Mutations in an antibody Fv modeled against 4-hydroxy-4-methyl-2-oxoglutarate aldolase

The target is 4-hydroxy-4-methyl-2-oxoglutarate aldolase from a Gammaproteobacteria bacterium.

Target sequence: MIKRFSTPDISDKYSDSLAINIQFRSYGKKDYFCGQVKTVQCPNDNSKVKEILSQDGSGKVLLVDGNGSSKVALLGDMIAKQAIENSWEGVIINGCVRDVEILKDLPLGIFAIGSCPVRSKKENKGTLGQPVEIGSILVDEGFWVYADESGVLVSKTKLETS

Starting heavy (HC) and light (LC) chains, each numbered sequentially: VH: QVQLQQSGPELVRPGVSVKISCKGSGYTFTDFAIHWVKQSHAKSLEWIGVFLIEINFANYNQKFKGRATMTVDKSSSTAYMELARLTSEDSAIYYCARGKKKGPKRRALDYWGQGTSVTVSS VL: DIVLTQSPASLAVSLGQRATISCRASESLLYDGKNRLNWFQQKPGQPPKLLISAASNLESGVPARFIGSGSGTDFSLNIHPVEEDDTAMYFCQQTYKKPLTFGGGTKLEIK

A model of the two together, with the target as the first chain:
Amino acid sequence: MIKRFSTPDISDKYSDSLAINIQFRSYGKKDYFCGQVKTVQCPNDNSKVKEILSQDGSGKVLLVDGNGSSKVALLGDMIAKQAIENSWEGVIINGCVRDVEILKDLPLGIFAIGSCPVRSKKENKGTLGQPVEIGSILVDEGFWVYADESGVLVSKTKLETS
Amino acid sequence: QVQLQQSGPELVRPGVSVKISCKGSGYTFTDFAIHWVKQSHAKSLEWIGVFLIEINFANYNQKFKGRATMTVDKSSSTAYMELARLTSEDSAIYYCARGKKKGPKRRALDYWGQGTSVTVSS
Amino acid sequence: DIVLTQSPASLAVSLGQRATISCRASESLLYDGKNRLNWFQQKPGQPPKLLISAASNLESGVPARFIGSGSGTDFSLNIHPVEEDDTAMYFCQQTYKKPLTFGGGTKLEIK
Repeated sequence: MIKRFSTPDISDKYSDSLAINIQFRSYGKKDYFCGQVKTVQCPNDNSKVKEILSQDGSGKVLLVDGNGSSKVALLGDMIAKQAIENSWEGVIINGCVRDVEILKDLPLGIFAIGSCPVRSKKENKGTLGQPVEIGSILVDEGFWVYADESGVLVSKTKLETS
Repeated sequence: QVQLQQSGPELVRPGVSVKISCKGSGYTFTDFAIHWVKQSHAKSLEWIGVFLIEINFANYNQKFKGRATMTVDKSSSTAYMELARLTSEDSAIYYCARGKKKGPKRRALDYWGQGTSVTVSS
Repeated sequence: DIVLTQSPASLAVSLGQRATISCRASESLLYDGKNRLNWFQQKPGQPPKLLISAASNLESGVPARFIGSGSGTDFSLNIHPVEEDDTAMYFCQQTYKKPLTFGGGTKLEIK
């Protein structure tokens, strides 16, 4: 269980932390979370999201660059529950989610730009582990991310939080 | 002292179901997962599945999917595993074990029940 | 499924000597810098007891004469010096991918 932190306080203290300039919404029960970054880029196809969230995610947050698409959902209740079983701290999606009435009760950080009821195709498209550009910030695996109700900060190194 | 207390031995005929209980004590039940493991008379160990109590979520070994059903009663700190349509191949000792939910020790089965012997007459 | 192959299937070791049990995985168990392999001891009539987690981490209350080592696909459990109480079956287990799987077991006897 992580201690509560404040992204405004982190931003004030760490001048080299960068804010992701996207207005995310919180869909999971955890409205604050942090971890070491894993990445996916995907084109309306959540195959790689499902693949990476099926691996051990202890201490990690998945950043998904879905190109801001609202055409399909990249995460639903079943993949979110699998992420919890695999100990993921959270998922931050430049794209949409579904099953939001179930997601809100799950002990997982889930940030997305919106919701969409349409299931994505599973044609094994997308890329794992490459740098992603989210909100004009280039984020690579191994960076750290901090999310709360005020937004999302990225740092190349792990930050001391109160 | 962490304890997992299982229900007693079962002697059953082919085709019926059996439901085994596993009561946890000495720890916060919802902080851990419960795993179920079959040990045949050849001493081989087979993982049946894991139940994540906090979110009421079961994940099954495909070999047992559709026959095994794992449930939990949080109020009594008791996990259950029901195995349907029994054959002589199901005669075994069935264990519950608790597992950590995160970290490098995730799925390490640090405490086990005493085992429940199930004998299916041929 | 990840297959774990233990060897030998049984061994008899004199009191005070070294016992070595090996476990080979069909694919690497190294993930995020940690080896997802455990060792269990099972005495007759008892459930398995966790001895070692993450290939080399000794569990609380387990004597230091139990030493786990190895990485990737090749692992061993060394018991030195062997004591009479060590007569048991020993199993390796991987926790990297579902379904979780166990080795076939190694029977250790003290002669």

All structures and effects described here are computed predictions, unverified by measurement.

Mutant 1. HC F57Q, in CDR-H2, is modeled and appears to impair binding. The phenylalanine lies against target helix residues M78, K81 and E85, whereas glutamine retains only K81. HC N59 gains a hydrogen bond to target E85, but HC L52 loses target I84. A flexible amide probably covers this surface less well than a ring. The starting design remains the incumbent, the best so far.

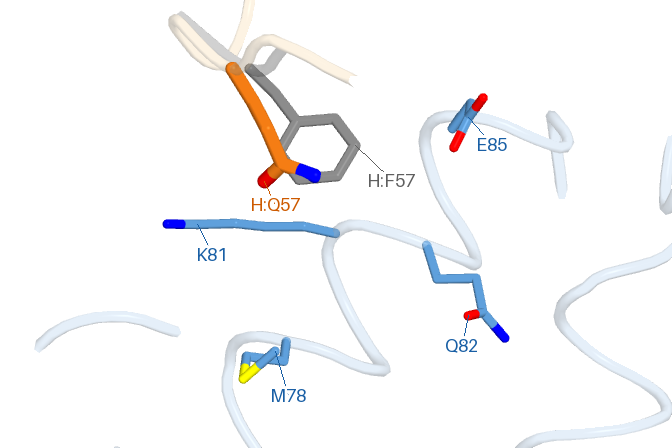
HC F57Q near target M78, K81, Q82 and E85, with the old side chain gray, the new one orange and target residues blue. Dashes in these pictures mark polar contacts in a single prediction; the text goes by what most predictions agree on, which may be fewer bonds.

Mutant 2. The sequence containing HC R106G, LC Y31N and LC K98L is predicted to bind far more loosely. In the incumbent, HC R106 forms salt bridges with target D56 and E85, LC Y31 hydrogen-bonds to the D56 backbone, and LC K98 pairs with E85. The mutant cannot be placed reliably. Removing positive charge opposite these acids is a plausible cause, though no mutation is isolated. The incumbent stays.

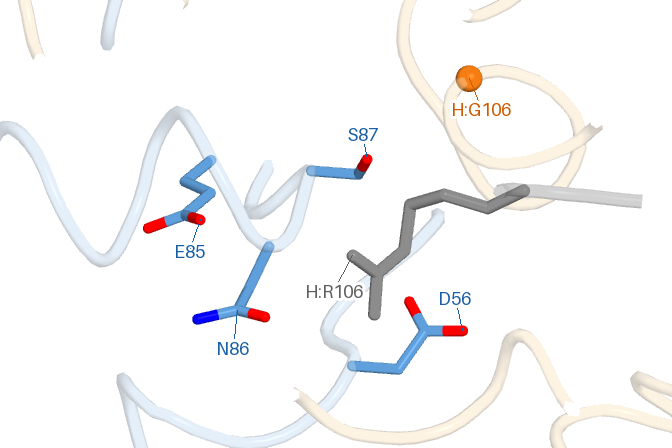
HC R106G near target D56, E85, N86 and S87.

Mutant 3. What HC I55V, HC F57W and LC K98R produce is much weaker predicted binding. The original HC I55 rests against target K81, I84 and P107, beside HC F57 on the helix. Valine shortens one side chain, tryptophan enlarges the other, and arginine reshapes the charge facing target E85. With no dependable pose, the contacts cannot show which matters. None is kept.

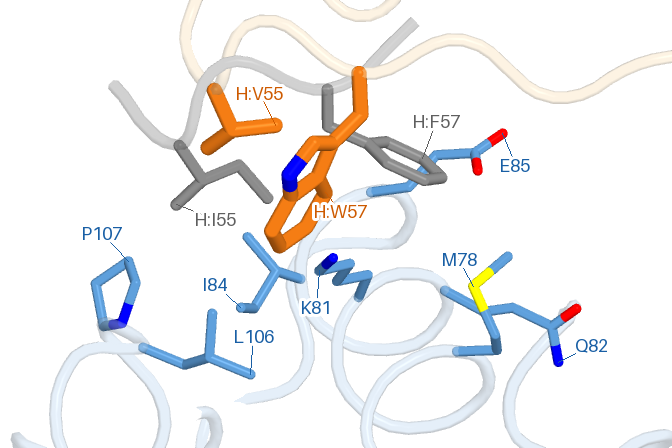
HC F57W and HC I55V near target M78, K81, Q82, I84, E85, L106 and P107.

Mutant 4. Following HC K102I and HC R107G, both in CDR-H3, predicted affinity falls sharply. Lysine and isoleucine at HC 102 alike only graze target S58 and S87. Glycine at HC 107, however, gives up the arginine's salt bridge with target E85 and hydrogen bond to N86. That loss is the likelier explanation, although the mutations are not tested separately. The incumbent stands.

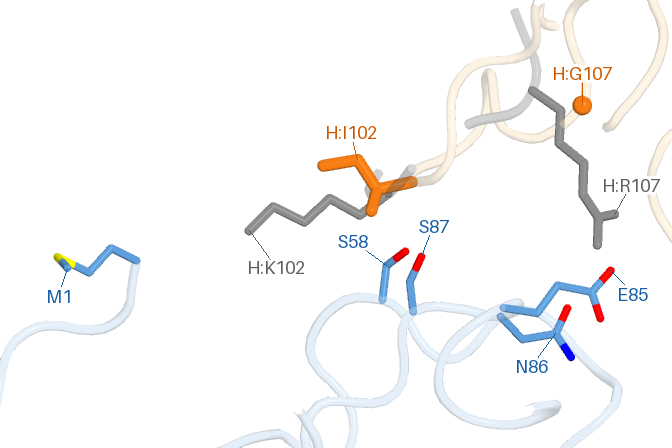
HC K102I and HC R107G near target M1, S58, E85, N86 and S87.

Mutant 5. If the binder acquires HC F57L and LC R36Q, the complex is expected to be about as stable as before. Leucine keeps only target E85 of the ring's partners, and glutamine drops the CDR-L1 salt bridge with target D56. The pose shifts, and HC L52 and I55 lose helix contacts. CDR-H3 may compensate, as HC K102 meets target S58, HC G103 hydrogen-bonds to D56 and HC R106 to the S54 backbone. The incumbent is retained.

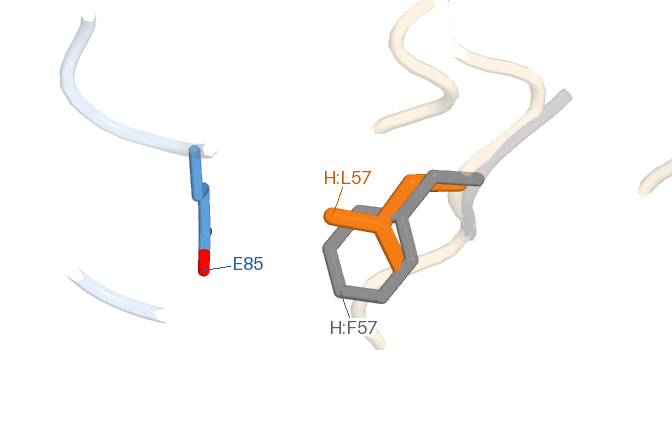
HC F57L near target E85, with the old binder laid onto the new pose.

Mutant 6. HC F57G appears highly detrimental to predicted binding. Glycine removes the whole side chain that covers target M78, K81 and E85, and the model finds no convincing arrangement of the complex. Lost nonpolar contact, perhaps with a looser CDR-H2, would account for this. Phenylalanine stays.

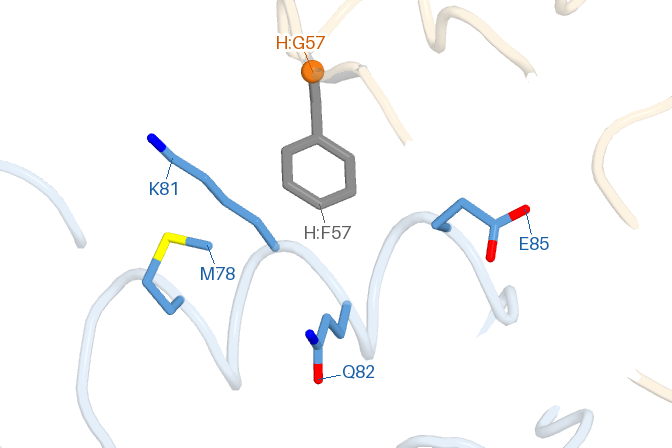
HC F57G laid onto the earlier design's pose, near target M78, K81, Q82 and E85.

Mutant 7. Modeled together, HC F57M and LC Y31L appear to impair binding severely. Both replace aromatic side chains, one on the target helix and the other at target loop residue D56. Methionine is nonpolar but lacks a flat face, and leucine has no hydroxyl. The pose is too uncertain to assign new contacts, and the pair is discarded.

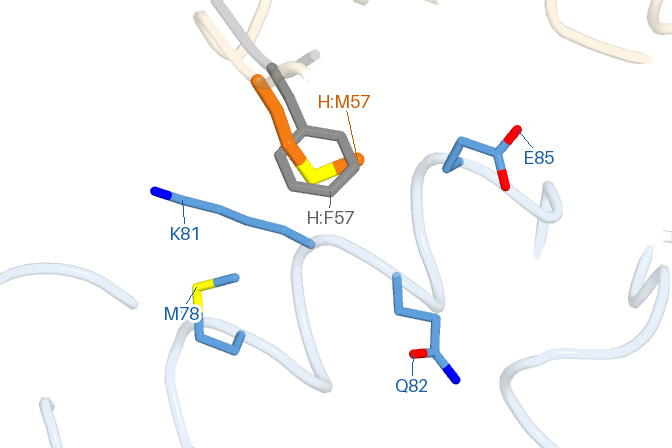
HC F57M near target M78, K81, Q82 and E85.

Mutant 8. The sequence containing only LC Y31L is predicted to bind about as tightly as the incumbent. Leucine loses the hydrogen bond to the target D56 backbone but still lies against that residue. HC I55, HC R106 and LC K98 add contacts with target L106, S87 and E85, respectively. The hydrogen bond thus seems dispensable, which points to HC F57M, alone or in combination, as the cause in mutant 7. The incumbent is unchanged.

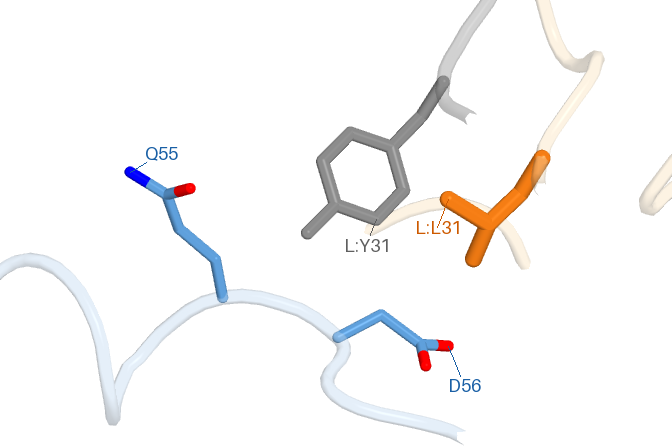
LC Y31L near target Q55 and D56.

Mutant 9. What HC E54F produces is far weaker predicted binding. Both glutamate and phenylalanine at this CDR-H2 position touch target P107, so the ring finds no new partner. Elsewhere, HC R106 loses its hydrogen bond to the target E85 backbone. These small changes do not explain so large an effect. Glutamate is retained.

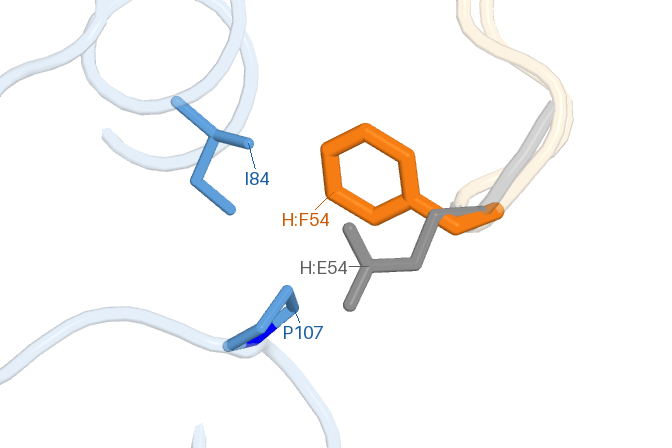
HC E54F near target I84 and P107.

Mutant 10. Following HC K101R and HC L109M, both in CDR-H3, predicted affinity increases. Arginine preserves the positive charge and the hydrogen bond from its own backbone to target S87. Neither residue at HC 109 steadily touches the target. HC I55 gains target L106, while HC F57 loses E85. The contacts offer no clear reason for the gain, and neither mutation can be credited alone. This mutant becomes the incumbent.

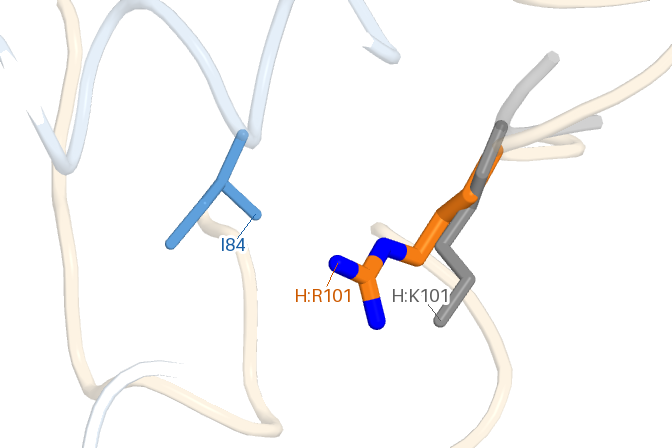
HC K101R near target I84.

Mutant 11. If the incumbent acquires HC A33L, HC P104G and LC Y96N, the complex is expected to be more stable. None of the original residues makes steady target contact. Now the CDR-L3 asparagine hydrogen-bonds to target Q55, the CDR-H1 leucine brushes E85, and the glycine brushes S58. The pose shifts, bringing HC V50, F57 and N59 onto target E85. HC R106 loses its bonds to E85, and LC Y31 its hydrogen bond to target D56. The new amide pairing and fuller helix coverage may outweigh these losses. All three mutations are carried forward.

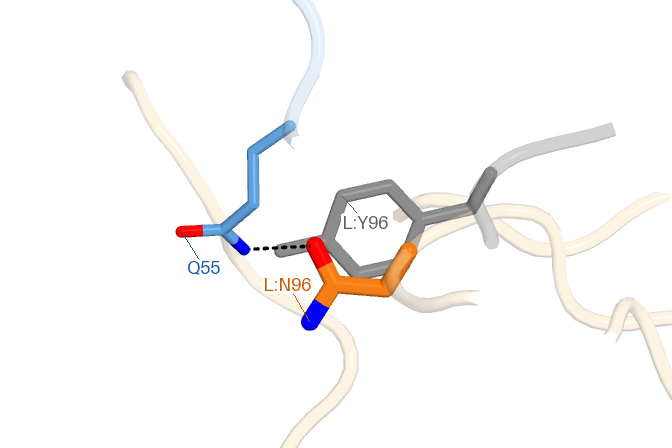
LC Y96N near target Q55.

Mutant 12. HC F57M, HC G104Q and LC Y31N together appear highly detrimental to predicted binding. In the incumbent, HC F57 spans target M78, K81, Q82 and E85, HC G104 lies near S58, and LC Y31 rests on Q55. No reliable pose emerges for the mutant. The result resembles mutant 7, which shares HC F57M, but the other substitutions could also contribute. The incumbent stays.

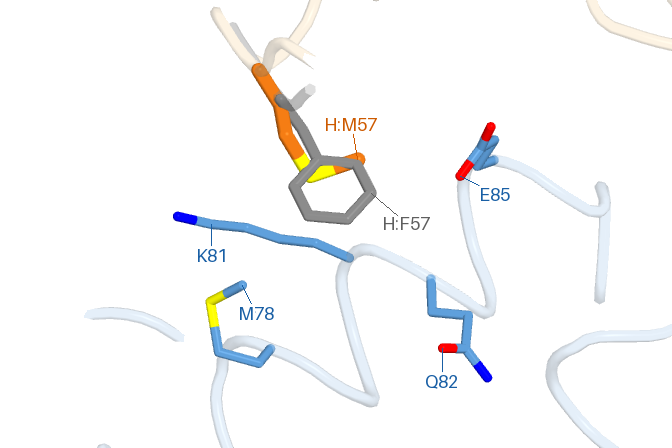
HC F57M near target M78, K81, Q82 and E85.

Mutant 13. LC R36K, modeled alone, appears to enhance binding. Like arginine, lysine lies against target D56 and forms a salt bridge with it. The differences arise elsewhere: HC R101 settles against target I84 and E85 and hydrogen-bonds to the I84 backbone, while HC I55 loses I84 and HC N59 its bond to E85. The smaller cation may permit better seating of CDR-H3. This mutant becomes the incumbent.

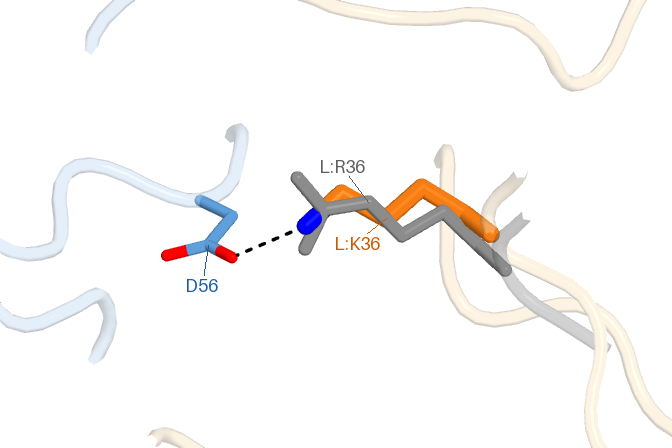
LC R36K near target D56.

Mutant 14. The sequence containing HC A108G and the reversion LC N96Y is predicted to bind more loosely. Neither residue at HC 108 steadily contacts the target. Tyrosine touches target Q55 but lacks the hydrogen bonds made by the asparagine's backbone and side chain. HC R101 also leaves target I84 and E85, although HC E54, I55 and N59 regain contacts with P107, I84 and E85, respectively. This supports a role for the amide, though the glycine could also unsettle CDR-H3. Neither mutation is kept.

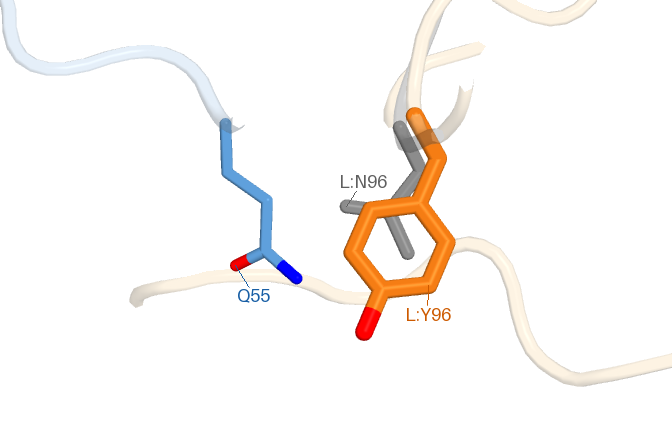
LC N96Y near target Q55.

Mutant 13 is the best design overall, with far better predicted binding than the start and a confidently modeled interface. It carries HC A33L, K101R, P104G and L109M, with LC R36K and Y96N.

Final sequences: VH: QVQLQQSGPELVRPGVSVKISCKGSGYTFTDFLIHWVKQSHAKSLEWIGVFLIEINFANYNQKFKGRATMTVDKSSSTAYMELARLTSEDSAIYYCARGKRKGGKRRAMDYWGQGTSVTVSS VL: DIVLTQSPASLAVSLGQRATISCRASESLLYDGKNKLNWFQQKPGQPPKLLISAASNLESGVPARFIGSGSGTDFSLNIHPVEEDDTAMYFCQQTNKKPLTFGGGTKLEIK

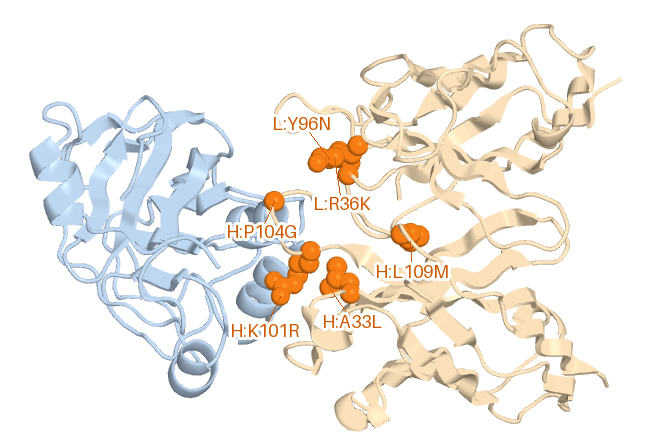
The whole final complex, with the target pale blue, the binder pale orange and side chains that differ from the start as orange spheres.

The predictions favor nonpolar coverage of the target helix from M78 to E85 and of nearby L106 and P107, supplied by HC L33, V50, L52, I55 and F57. Phenylalanine is the best-supported choice at HC 57. Glutamine and glycine each weaken predicted binding there, while leucine breaks even only alongside another mutation and a shifted pose.

They also favor positive charge opposite the target's acids. In the final model, LC K36 pairs with D56, where lysine is preferred to arginine, and HC R106 and LC K98 pair with E85. LC D32 supplies the opposite charge for target K60. Polar groups complete the interface, with HC R101 bonding to target I84 and S87, and a small amide at LC 96 bonding to Q55. Beside these, LC 31 carries tyrosine against target Q55 and D56, though leucine is tolerated in the starting design.

The models argue against phenylalanine at HC 54 and against stripping the side chain from HC 57. On the weaker evidence of combined mutants, they also discourage methionine or tryptophan at HC 57, asparagine at LC 31, and glycine in place of HC R106 or R107.